# Substitutions in a nanobody designed against a monooxygenase

The target is an antibiotic biosynthesis monooxygenase from Flavobacteriia.

Target sequence: MITRIVKLYFHPDKVQDFLDCFEDVKHKVNQFEGCRGMKLMRSETEVGLFFTYSQWDSESALENYRNSDTFKGLWSKIKPFFKEKSGAWTVADYYNGFNS

Starting nanobody, numbered sequentially along the chain: EVQLVESGGGLVQAGGSLRLSCAASGFTVSSYNTYWYRQAPGKEREWVAAIDYKGSIRYADSVKGRFTISRDNSKNTVYLQMNSLKPEDTAVYYCNVDDPEEPEFGPDYWGQGTQVTVSS

Computed backbone of the complex, before any changes:
């Protein structure tokens, strides 16, 4: 199981356009084969700053999603809304205190 | 090794037309998303038009109906046909591509830009 974290930073006046695009695809992502779930998080203090946090069965499952029309279609629509270049990281737990 | 070269800019009177070209080398342009941006002096860079890897086309509201993006795969080139030009369209125009498989942290390629100046 692997975790994918993506930073998305939009112009403030484009945030609603992004959220509309996200609504159209969010369930397709959650239901994509090998996806264990995805959540969208937004900054409490910086307008336009968002993160997605998703978990996948494997790197192959994540790669299948990233090669899909679901992902590619979403990305091509939201890139015009970015204020800053996005970032993305594939990570695994080093320590998980949530189960302590 | 990946390069984008914009051309076709110049001085034109209001109501005139220009066609910008973004010639790509080092990759196949039809496999990538291509975007046109512009930046006027003292302003932030602004998205203008896009053609994605599937050929789907989108425009900013400010240029809809006046600008047309197109792609010629045989020349590995993307065009921006700009009609009914206004002084507000004066800017440096940039083409930008991303790889739809690695858009988050893959190469983010930009051309050097081409100046468009629209006189009243």
């Amino acid at each position: 199981m692997i975790t994918r974290i993506v930073k998305l930073y939009f112009h403030p006046d484009k945030v609603q356009d992004f959220l509309d695009c996200f609504e159209d695809v969010k369930h397709k992502v959650n239901q994509f084969e090998g996806c264990r779930g995805m959540k969208l998080m937004r900054s409490e203090t910086e307008v336009g700053l968002f993160f997605t946090y998703s978990q996948w069965d494997s790197e192959s499952a994540l790669e299948n999603y990233r090669n899909s029309d679901t992902f590619k279609g979403l990305w091509s629509k939201i890139k015009p809304f970015f204020k800053e270049k996005s970032g993305a990281w594939t990570v695994a737990d080093y320590y998980n205190g949530f189960n302590s | 090794e990946v390069q984008l070269v914009e051309s076709g800019g110049g001085l034109v009177q209001a109501g005139g037309s220009l066609r910008l070209s973004c010639a790509a080398s080092g990759f196949t342009v039809s496999s990538y998303n291509t975007y046109w941006y512009r930046q006027a002096p003292g302003k932030e860079r602004e998205w203008v038009a896009a053609i994605d890897y599937k050929g789907s086309i989108r425009y900013a509201d400010s240029v809809k109906g006046r600008f047309t993006i197109s792609r010629d795969n045989s020349k590995n080139t993307v065009y921006l046909q700009m009609n009914s030009l206004k002084p507000e369209d004066t800017a440096v125009y940039y083409c930008n591509v991303d790889d739809p498989e690695e858009p988050e942290f893959g190469p983010d390629y930009w051309g050097q830009g081409t100046q468009v100046t629209v006189s009243s």

Every structure and binding outcome described here comes from computation rather than experiment.

## Variant 1: F105Y and D108V

Together, F105Y and D108V are predicted to greatly diminish binding. In the starting binder's CDR3, Phe105 rests against target Ala88 and Asp108 forms a salt bridge with target Lys79. Valine cannot supply that charge, which may matter, but the variant has no reliable pose to inspect. The starting design remains the incumbent.

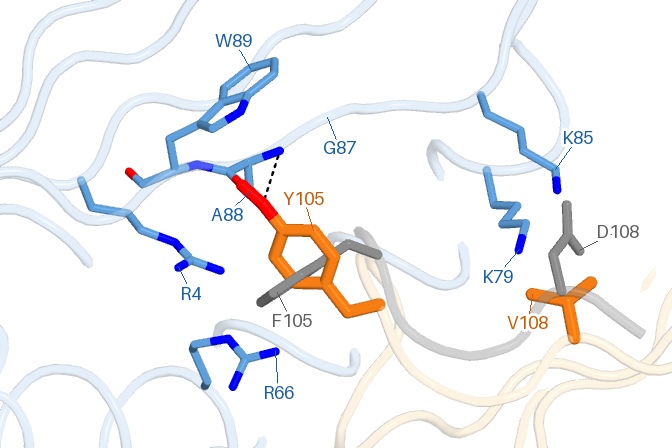
F105Y and D108V near target Lys79 and Ala88, with old side chains in gray, new ones in orange and target residues in blue. Throughout, dashed lines are the polar contacts of just the one model drawn; the description keeps to bonds found in a majority of the models.

## Variant 2: P100F and E102S

P100F and E102S, both in CDR3, are predicted to boost binding. Binder Pro100 lies against target Lys72, whereas phenylalanine also reaches target Phe71 and Trp75, plausibly covering this aromatic patch better. Binder Glu102 only grazes target Arg66, while both new residues make backbone hydrogen bonds to it. Although binder Glu101 loses its salt bridge to target Lys72, both substitutions are carried forward.

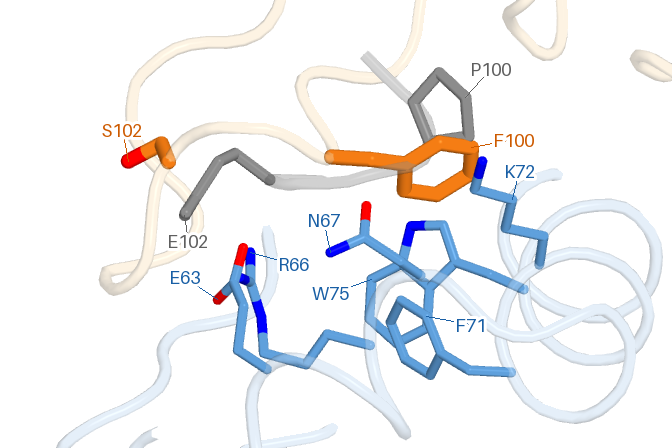
P100F and E102S with target Arg66, Phe71, Lys72 and Trp75.

## Variant 3: Y53R, R58Y, D98S and E101Q

Combining Y53R, R58Y, D98S and E101Q is predicted to diminish binding sharply. The incumbent's Tyr53 hydrogen-bonds to target Asp69, its Arg58 leans on target Lys77, and its Asp98 pairs with target Lys79; its Glu101 has no consistent partner. The variant cannot be placed with confidence, so the lost charge pair is only one suspect.

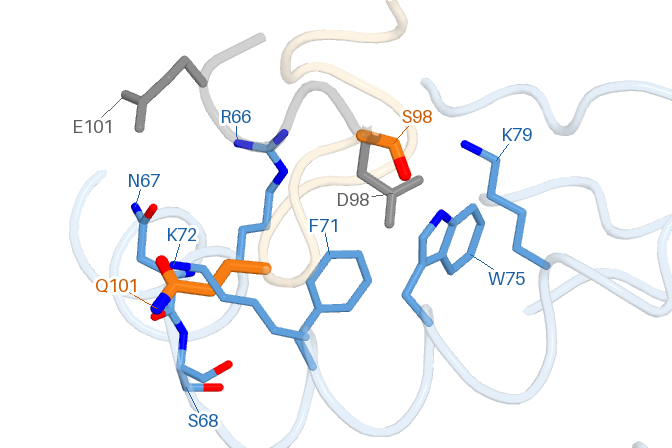
E101Q and D98S, overlaid on the incumbent's pose, near target Arg66, Lys72 and Lys79.

## Variant 4: S31A and D52R

With S31A in CDR1 and D52R in CDR2, predicted binding is greatly diminished. Binder Ser31 and Asp52 only brush target Lys72 and Ser76, respectively, and the variant yields no trustworthy pose. A long, positive arginine might suit this lysine-rich surface poorly, but the contacts do not explain the loss.

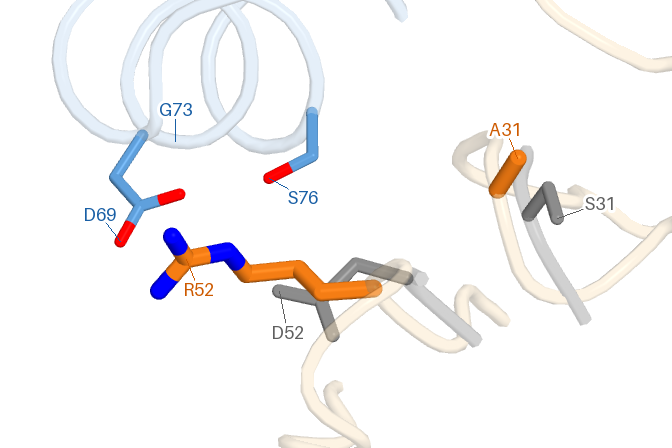
D52R and S31A beside target Asp69, Gly73 and Ser76.

## Variant 5: Y53F and I57T

The CDR2 pair Y53F and I57T is predicted to boost binding. Without its hydroxyl, the binder's ring at 53 loses a hydrogen bond to target Asp69 but still sits against that residue and target Lys72. Perhaps the bond does little to repay the cost of displacing water. Binder position 57 has no steady contact before or after, so the source of the gain is unclear. Both substitutions join the incumbent.

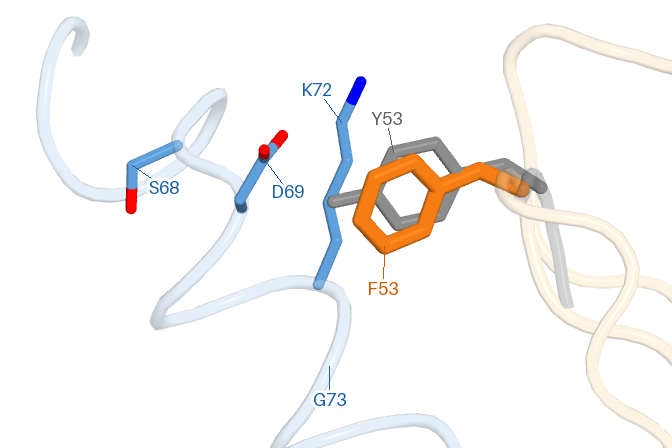
Y53F beside target Asp69 and Lys72.

## Variant 6: R58K and D98G

R58K with D98G is predicted to diminish binding severely. In CDR2, Arg58 lies along target Lys77, which the replacement lysine hardly reaches. In CDR3, glycine trades the Asp98 salt bridge with target Lys79 for a backbone hydrogen bond. The binder also shifts, losing contacts with target Lys85 and Ala88, which suggests that one or both original side chains help position it.

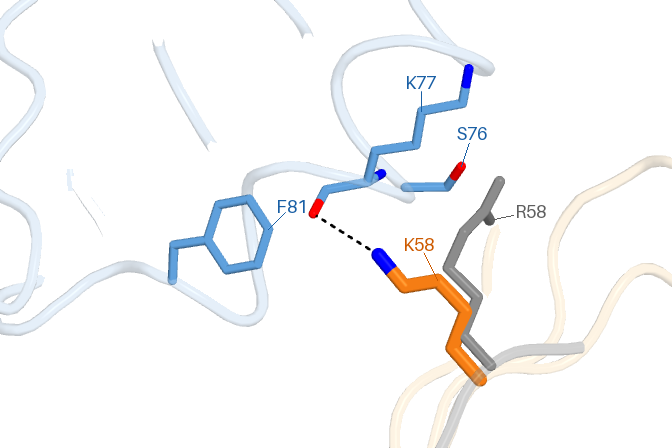
R58K near target Ser76, Lys77 and Phe81.

## Variant 7: F53Y and F100Y

F53Y and F100Y, each adding a hydroxyl, are predicted to greatly diminish binding. Binder Tyr53 regains its hydrogen bond to target Asp69. Binder Tyr100 makes a backbone hydrogen bond to target Arg66 and still touches target Phe71 and Lys72, but loses Trp75. A polar tip may fit this patch badly, although the reversal at 53 could also contribute.

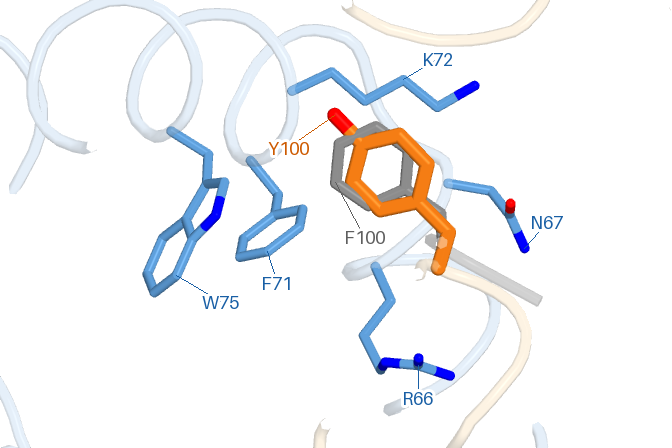
F100Y with target Arg66, Phe71, Lys72 and Trp75.

## Variant 8: G106I and P107I

Placing G106I and P107I in CDR3 is predicted to diminish binding. Binder Ile106 reaches target Trp75, but the backbone hydrogen bond that glycine makes to target Lys85 disappears, as does the proline's faint contact with that lysine. Adjacent branched side chains may favor a less suitable loop shape.

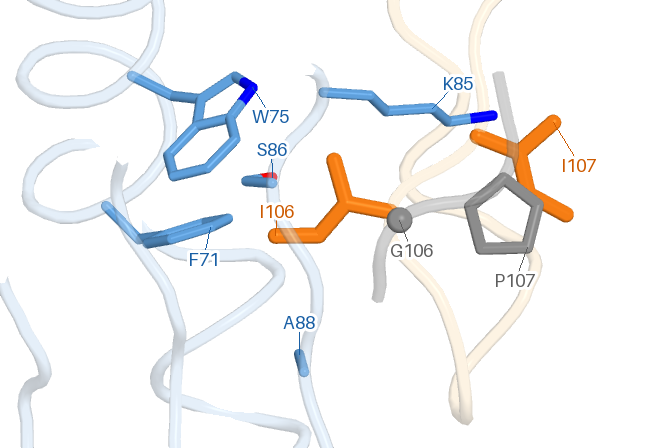
G106I and P107I near target Trp75 and Lys85.

## Variant 9: S31I, F53W, D98G and P103I

The set S31I, F53W, D98G and P103I is predicted to diminish binding steeply. The larger ring at binder position 53 adds contact with target Gly73. However, binder position 98 loses its salt bridge to target Lys79, and positions 31, 103 and 106 lose backbone hydrogen bonds to target Lys72, Arg4 and Lys85, respectively. The extra packing apparently cannot compensate.

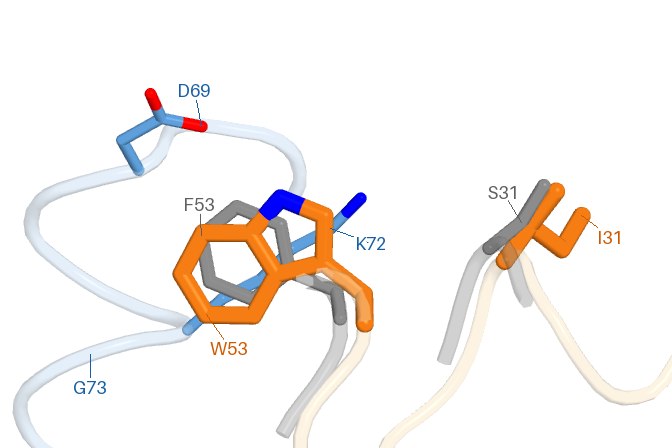
F53W and S31I with target Asp69, Lys72 and Gly73.

## Variant 10: F53N, D99V, F105V and G106S

F53N, D99V, F105V and G106S are jointly predicted to diminish binding. Binder Asn53 hydrogen-bonds to target Asp69, and position 99 gives up only a glancing contact with target Arg66. The likelier costs lie further along CDR3: Val105 loses the phenylalanine's packing against target Phe71, Trp75 and Ala88, and Ser106 lacks the backbone hydrogen bond to target Lys85.

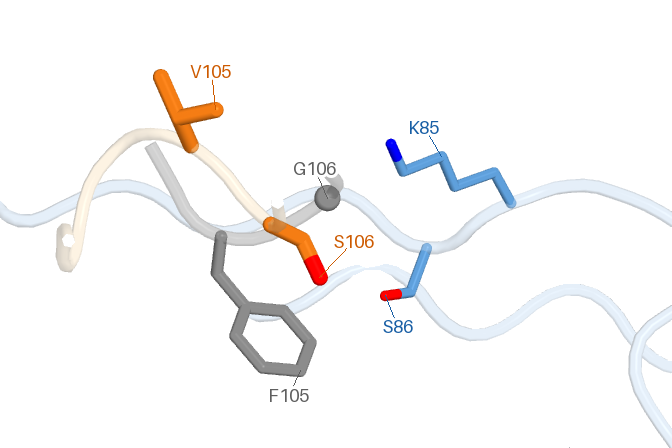
F105V and G106S near target Lys85 and Ser86, with the incumbent overlaid on the variant's pose.

## Variant 11: D98N and P103G

D98N and P103G leave predicted binding greatly diminished. In the incumbent's CDR3, Asp98 pairs with target Lys79 and the Pro103 backbone hydrogen-bonds to target Arg4. Asparagine keeps roughly the shape of aspartate without its charge, while glycine loosens a backbone that proline restrains. Either could matter, and no dependable pose emerges to help decide.

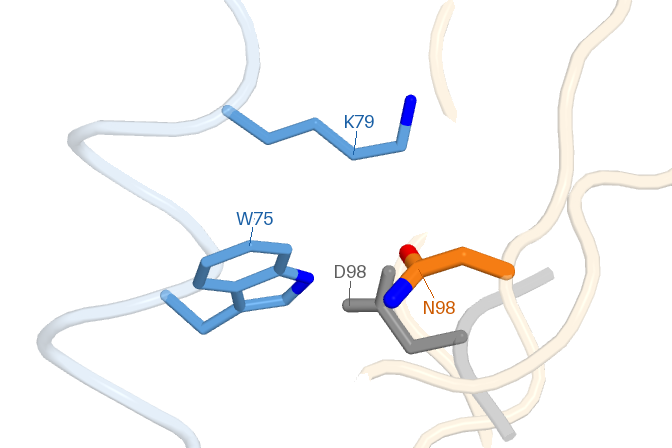
D98N beside target Trp75 and Lys79.

## Variant 12: K54E and F100L

Pairing K54E with F100L is predicted to diminish binding heavily. In CDR2, the Lys54 salt bridge to target Asp69 gives way to neighboring negative charges. In CDR3, Leu100 fails to hold the ring's contacts with target Phe71, Lys72 and Trp75. Repulsion and lost packing are both plausible causes.

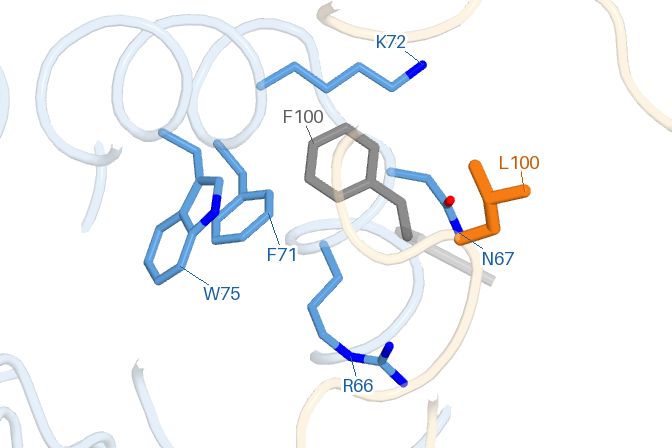
F100L with target Phe71, Lys72 and Trp75.

## Variant 13: S31W and K54R

S31W and K54R are predicted to greatly diminish binding. Binder Arg54 preserves the salt bridge to target Asp69, while Trp31 only skims target Lys72, losing the serine's backbone hydrogen bond. Tryptophan may be too bulky for this part of CDR1, but these modest contact changes do not fully explain so large a drop.

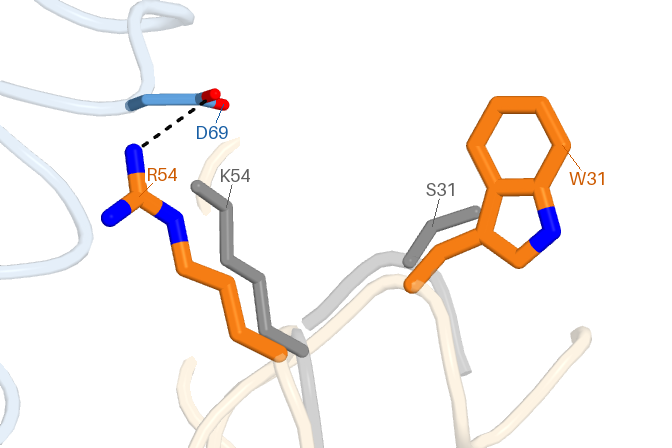
K54R and S31W with target Asp69.

## Variant 14: F100Y and D108E

For F100Y with D108E, the prediction is sharply diminished binding. Binder Tyr100 keeps target Lys72 but loses Phe71 and Trp75. Binder Asp108 forms salt bridges with target Lys79 and Lys85; glutamate retains the first and merely rests against the second. Tyrosine again covers less of the aromatic patch, making it the stronger suspect.

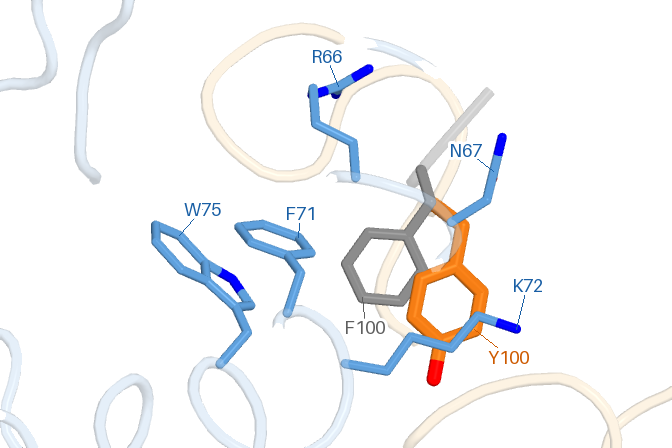
F100Y beside target Phe71, Lys72 and Trp75.

## Variant 15: F100D and P103E

F100D and P103E add acids to CDR3 and are predicted to diminish binding severely. Binder Asp100 abandons target Phe71, Lys72 and Trp75, and Glu103 loses the backbone hydrogen bond to target Arg4. The pose moves, with binder Glu101 gaining a salt bridge to target Arg4 and binder Asp108 losing one to target Lys79. A water-loving carboxylate is probably a poor partner for the aromatic patch.

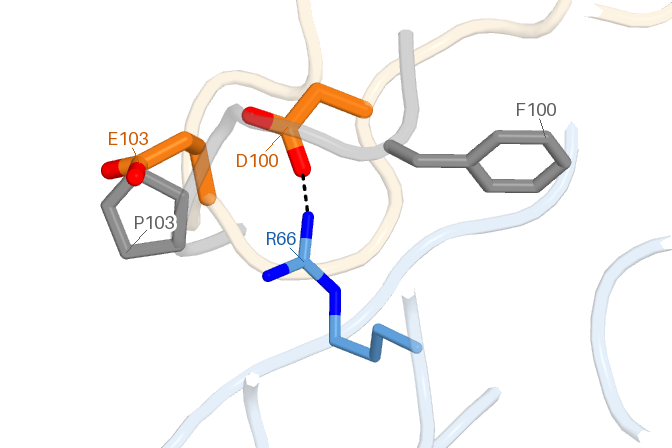
F100D and P103E near target Arg66, with the incumbent overlaid on the variant's pose.

## Variant 16: Y32R, F105P, P107A and D108E

Together, Y32R, F105P, P107A and D108E are predicted to boost binding. Binder Pro105 sits against the target strand at Gly87 and Ala88, giving up the phenylalanine's contacts with target Phe71 and Trp75. Binder Glu108 keeps the salt bridge to target Lys79, but both it and Gly106 lose their bonds to target Lys85. Neither Arg32 in CDR1 nor Ala107 in CDR3 has a steady partner.

These contacts do not explain the gain, though relocating a proline may settle the loop favorably. All four substitutions are carried forward.

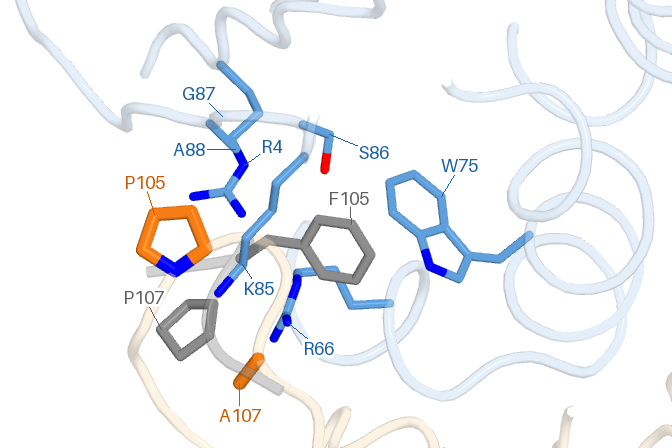
F105P and P107A with target Trp75, Lys85, Gly87 and Ala88.

## Variant 17: N96E and F100M

N96E plus F100M is predicted to diminish binding. Binder position 96 exchanges a hydrogen bond to target Lys79 for a salt bridge. Binder Met100 keeps target Phe71 and Lys72 but misses Trp75, and binder Tyr35 loses target Pro80. Another acid may add little at a lysine that already has acidic partners, leaving the lost packing uncompensated.

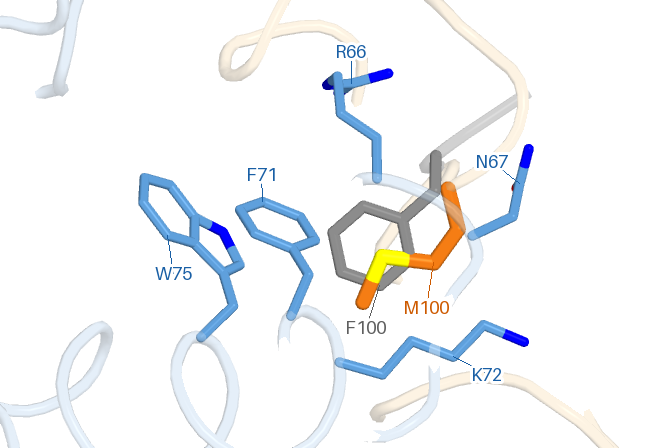
F100M near target Phe71, Lys72 and Trp75.

## Variant 18: D52Y, N96Q, F100L and E108G

With D52Y, N96Q, F100L and E108G, binding is predicted to diminish greatly. The incumbent's Asp52 scarcely meets target Ser76, but its Asn96 and Glu108 hold target Lys79 and its Phe100 covers the aromatic patch. Disturbing both sites could account for the loss, although the variant's placement is too uncertain to confirm this.

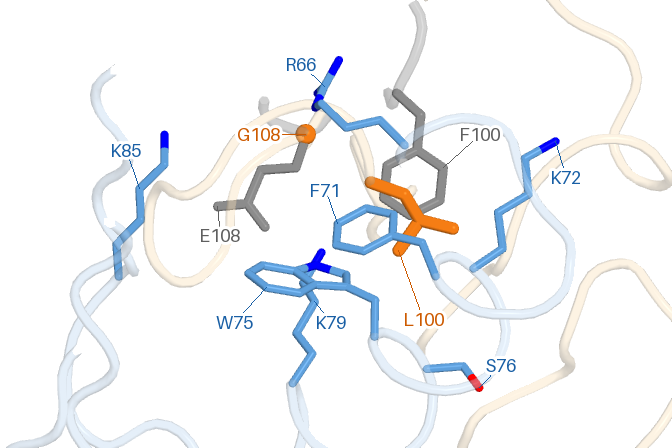
F100L and E108G, overlaid on the incumbent's pose, with target Phe71, Trp75, Lys79 and Lys85.

## Variant 19: K54D and G106F

K54D and G106F are predicted to leave binding essentially unchanged. Binder Asp54 loses the salt bridge to target Asp69. Meanwhile, binder Phe106 replaces a glycine with little contact and spreads across target Val6, Phe71, Trp75, Ser86, Gly87 and Ala88. The gain and loss may cancel, but neither is tested alone, and the incumbent stays.

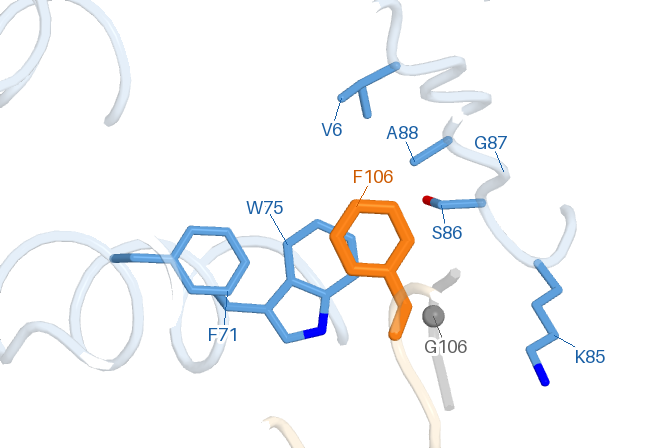
G106F with target Val6, Phe71, Trp75 and Ala88.

## The final design

Variant 16 is the overall best, with predicted binding greatly boosted over the start. It carries Y32R, Y53F, I57T, P100F, E102S, F105P, P107A and D108E.

Final sequence: EVQLVESGGGLVQAGGSLRLSCAASGFTVSSRNTYWYRQAPGKEREWVAAIDFKGSTRYADSVKGRFTISRDNSKNTVYLQMNSLKPEDTAVYYCNVDDFESPEPGAEYWGQGTQVTVSS

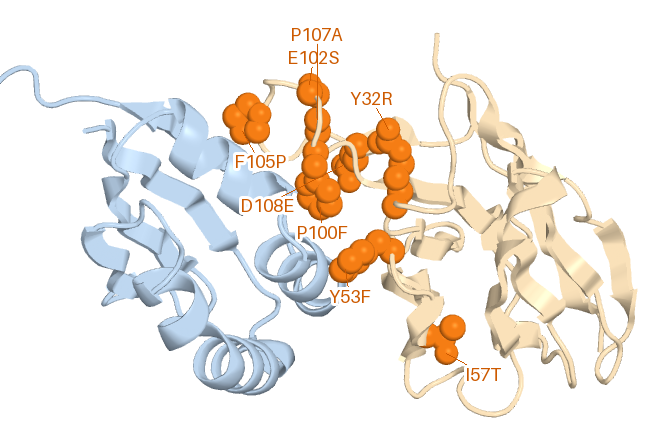
The final complex, with the target in pale blue, the binder in pale orange and side chains that differ from the start as orange spheres.

## What this target wants from a binder

Because substitutions always arrive in groups, preferences at single positions are inferences. The predictions most consistently favor phenylalanine at binder position 100, against target Phe71, Lys72 and Trp75, and negative charge around target Lys79. Binder Asp98 and an acid at 108 supply that charge, while Asn96 adds a hydrogen bond.

Around this core, the favored binder sets Phe53 against target Asp69 and Lys72 and pairs Lys54 with target Asp69. Its Asn33 and Arg58 hydrogen-bond to the helical surface, its Tyr35 and Trp47 cover target Pro80, and its compact Pro105 meets the neighboring strand.

The predictions argue against neutralizing binder position 98 or 108, or replacing binder Phe100 with tyrosine, leucine, methionine or aspartate. Variants with bulky residues at binder position 31 or 52, or without Pro103, also fare poorly. Added contacts generally bring no predicted gain when existing salt bridges or aromatic packing are lost alongside them.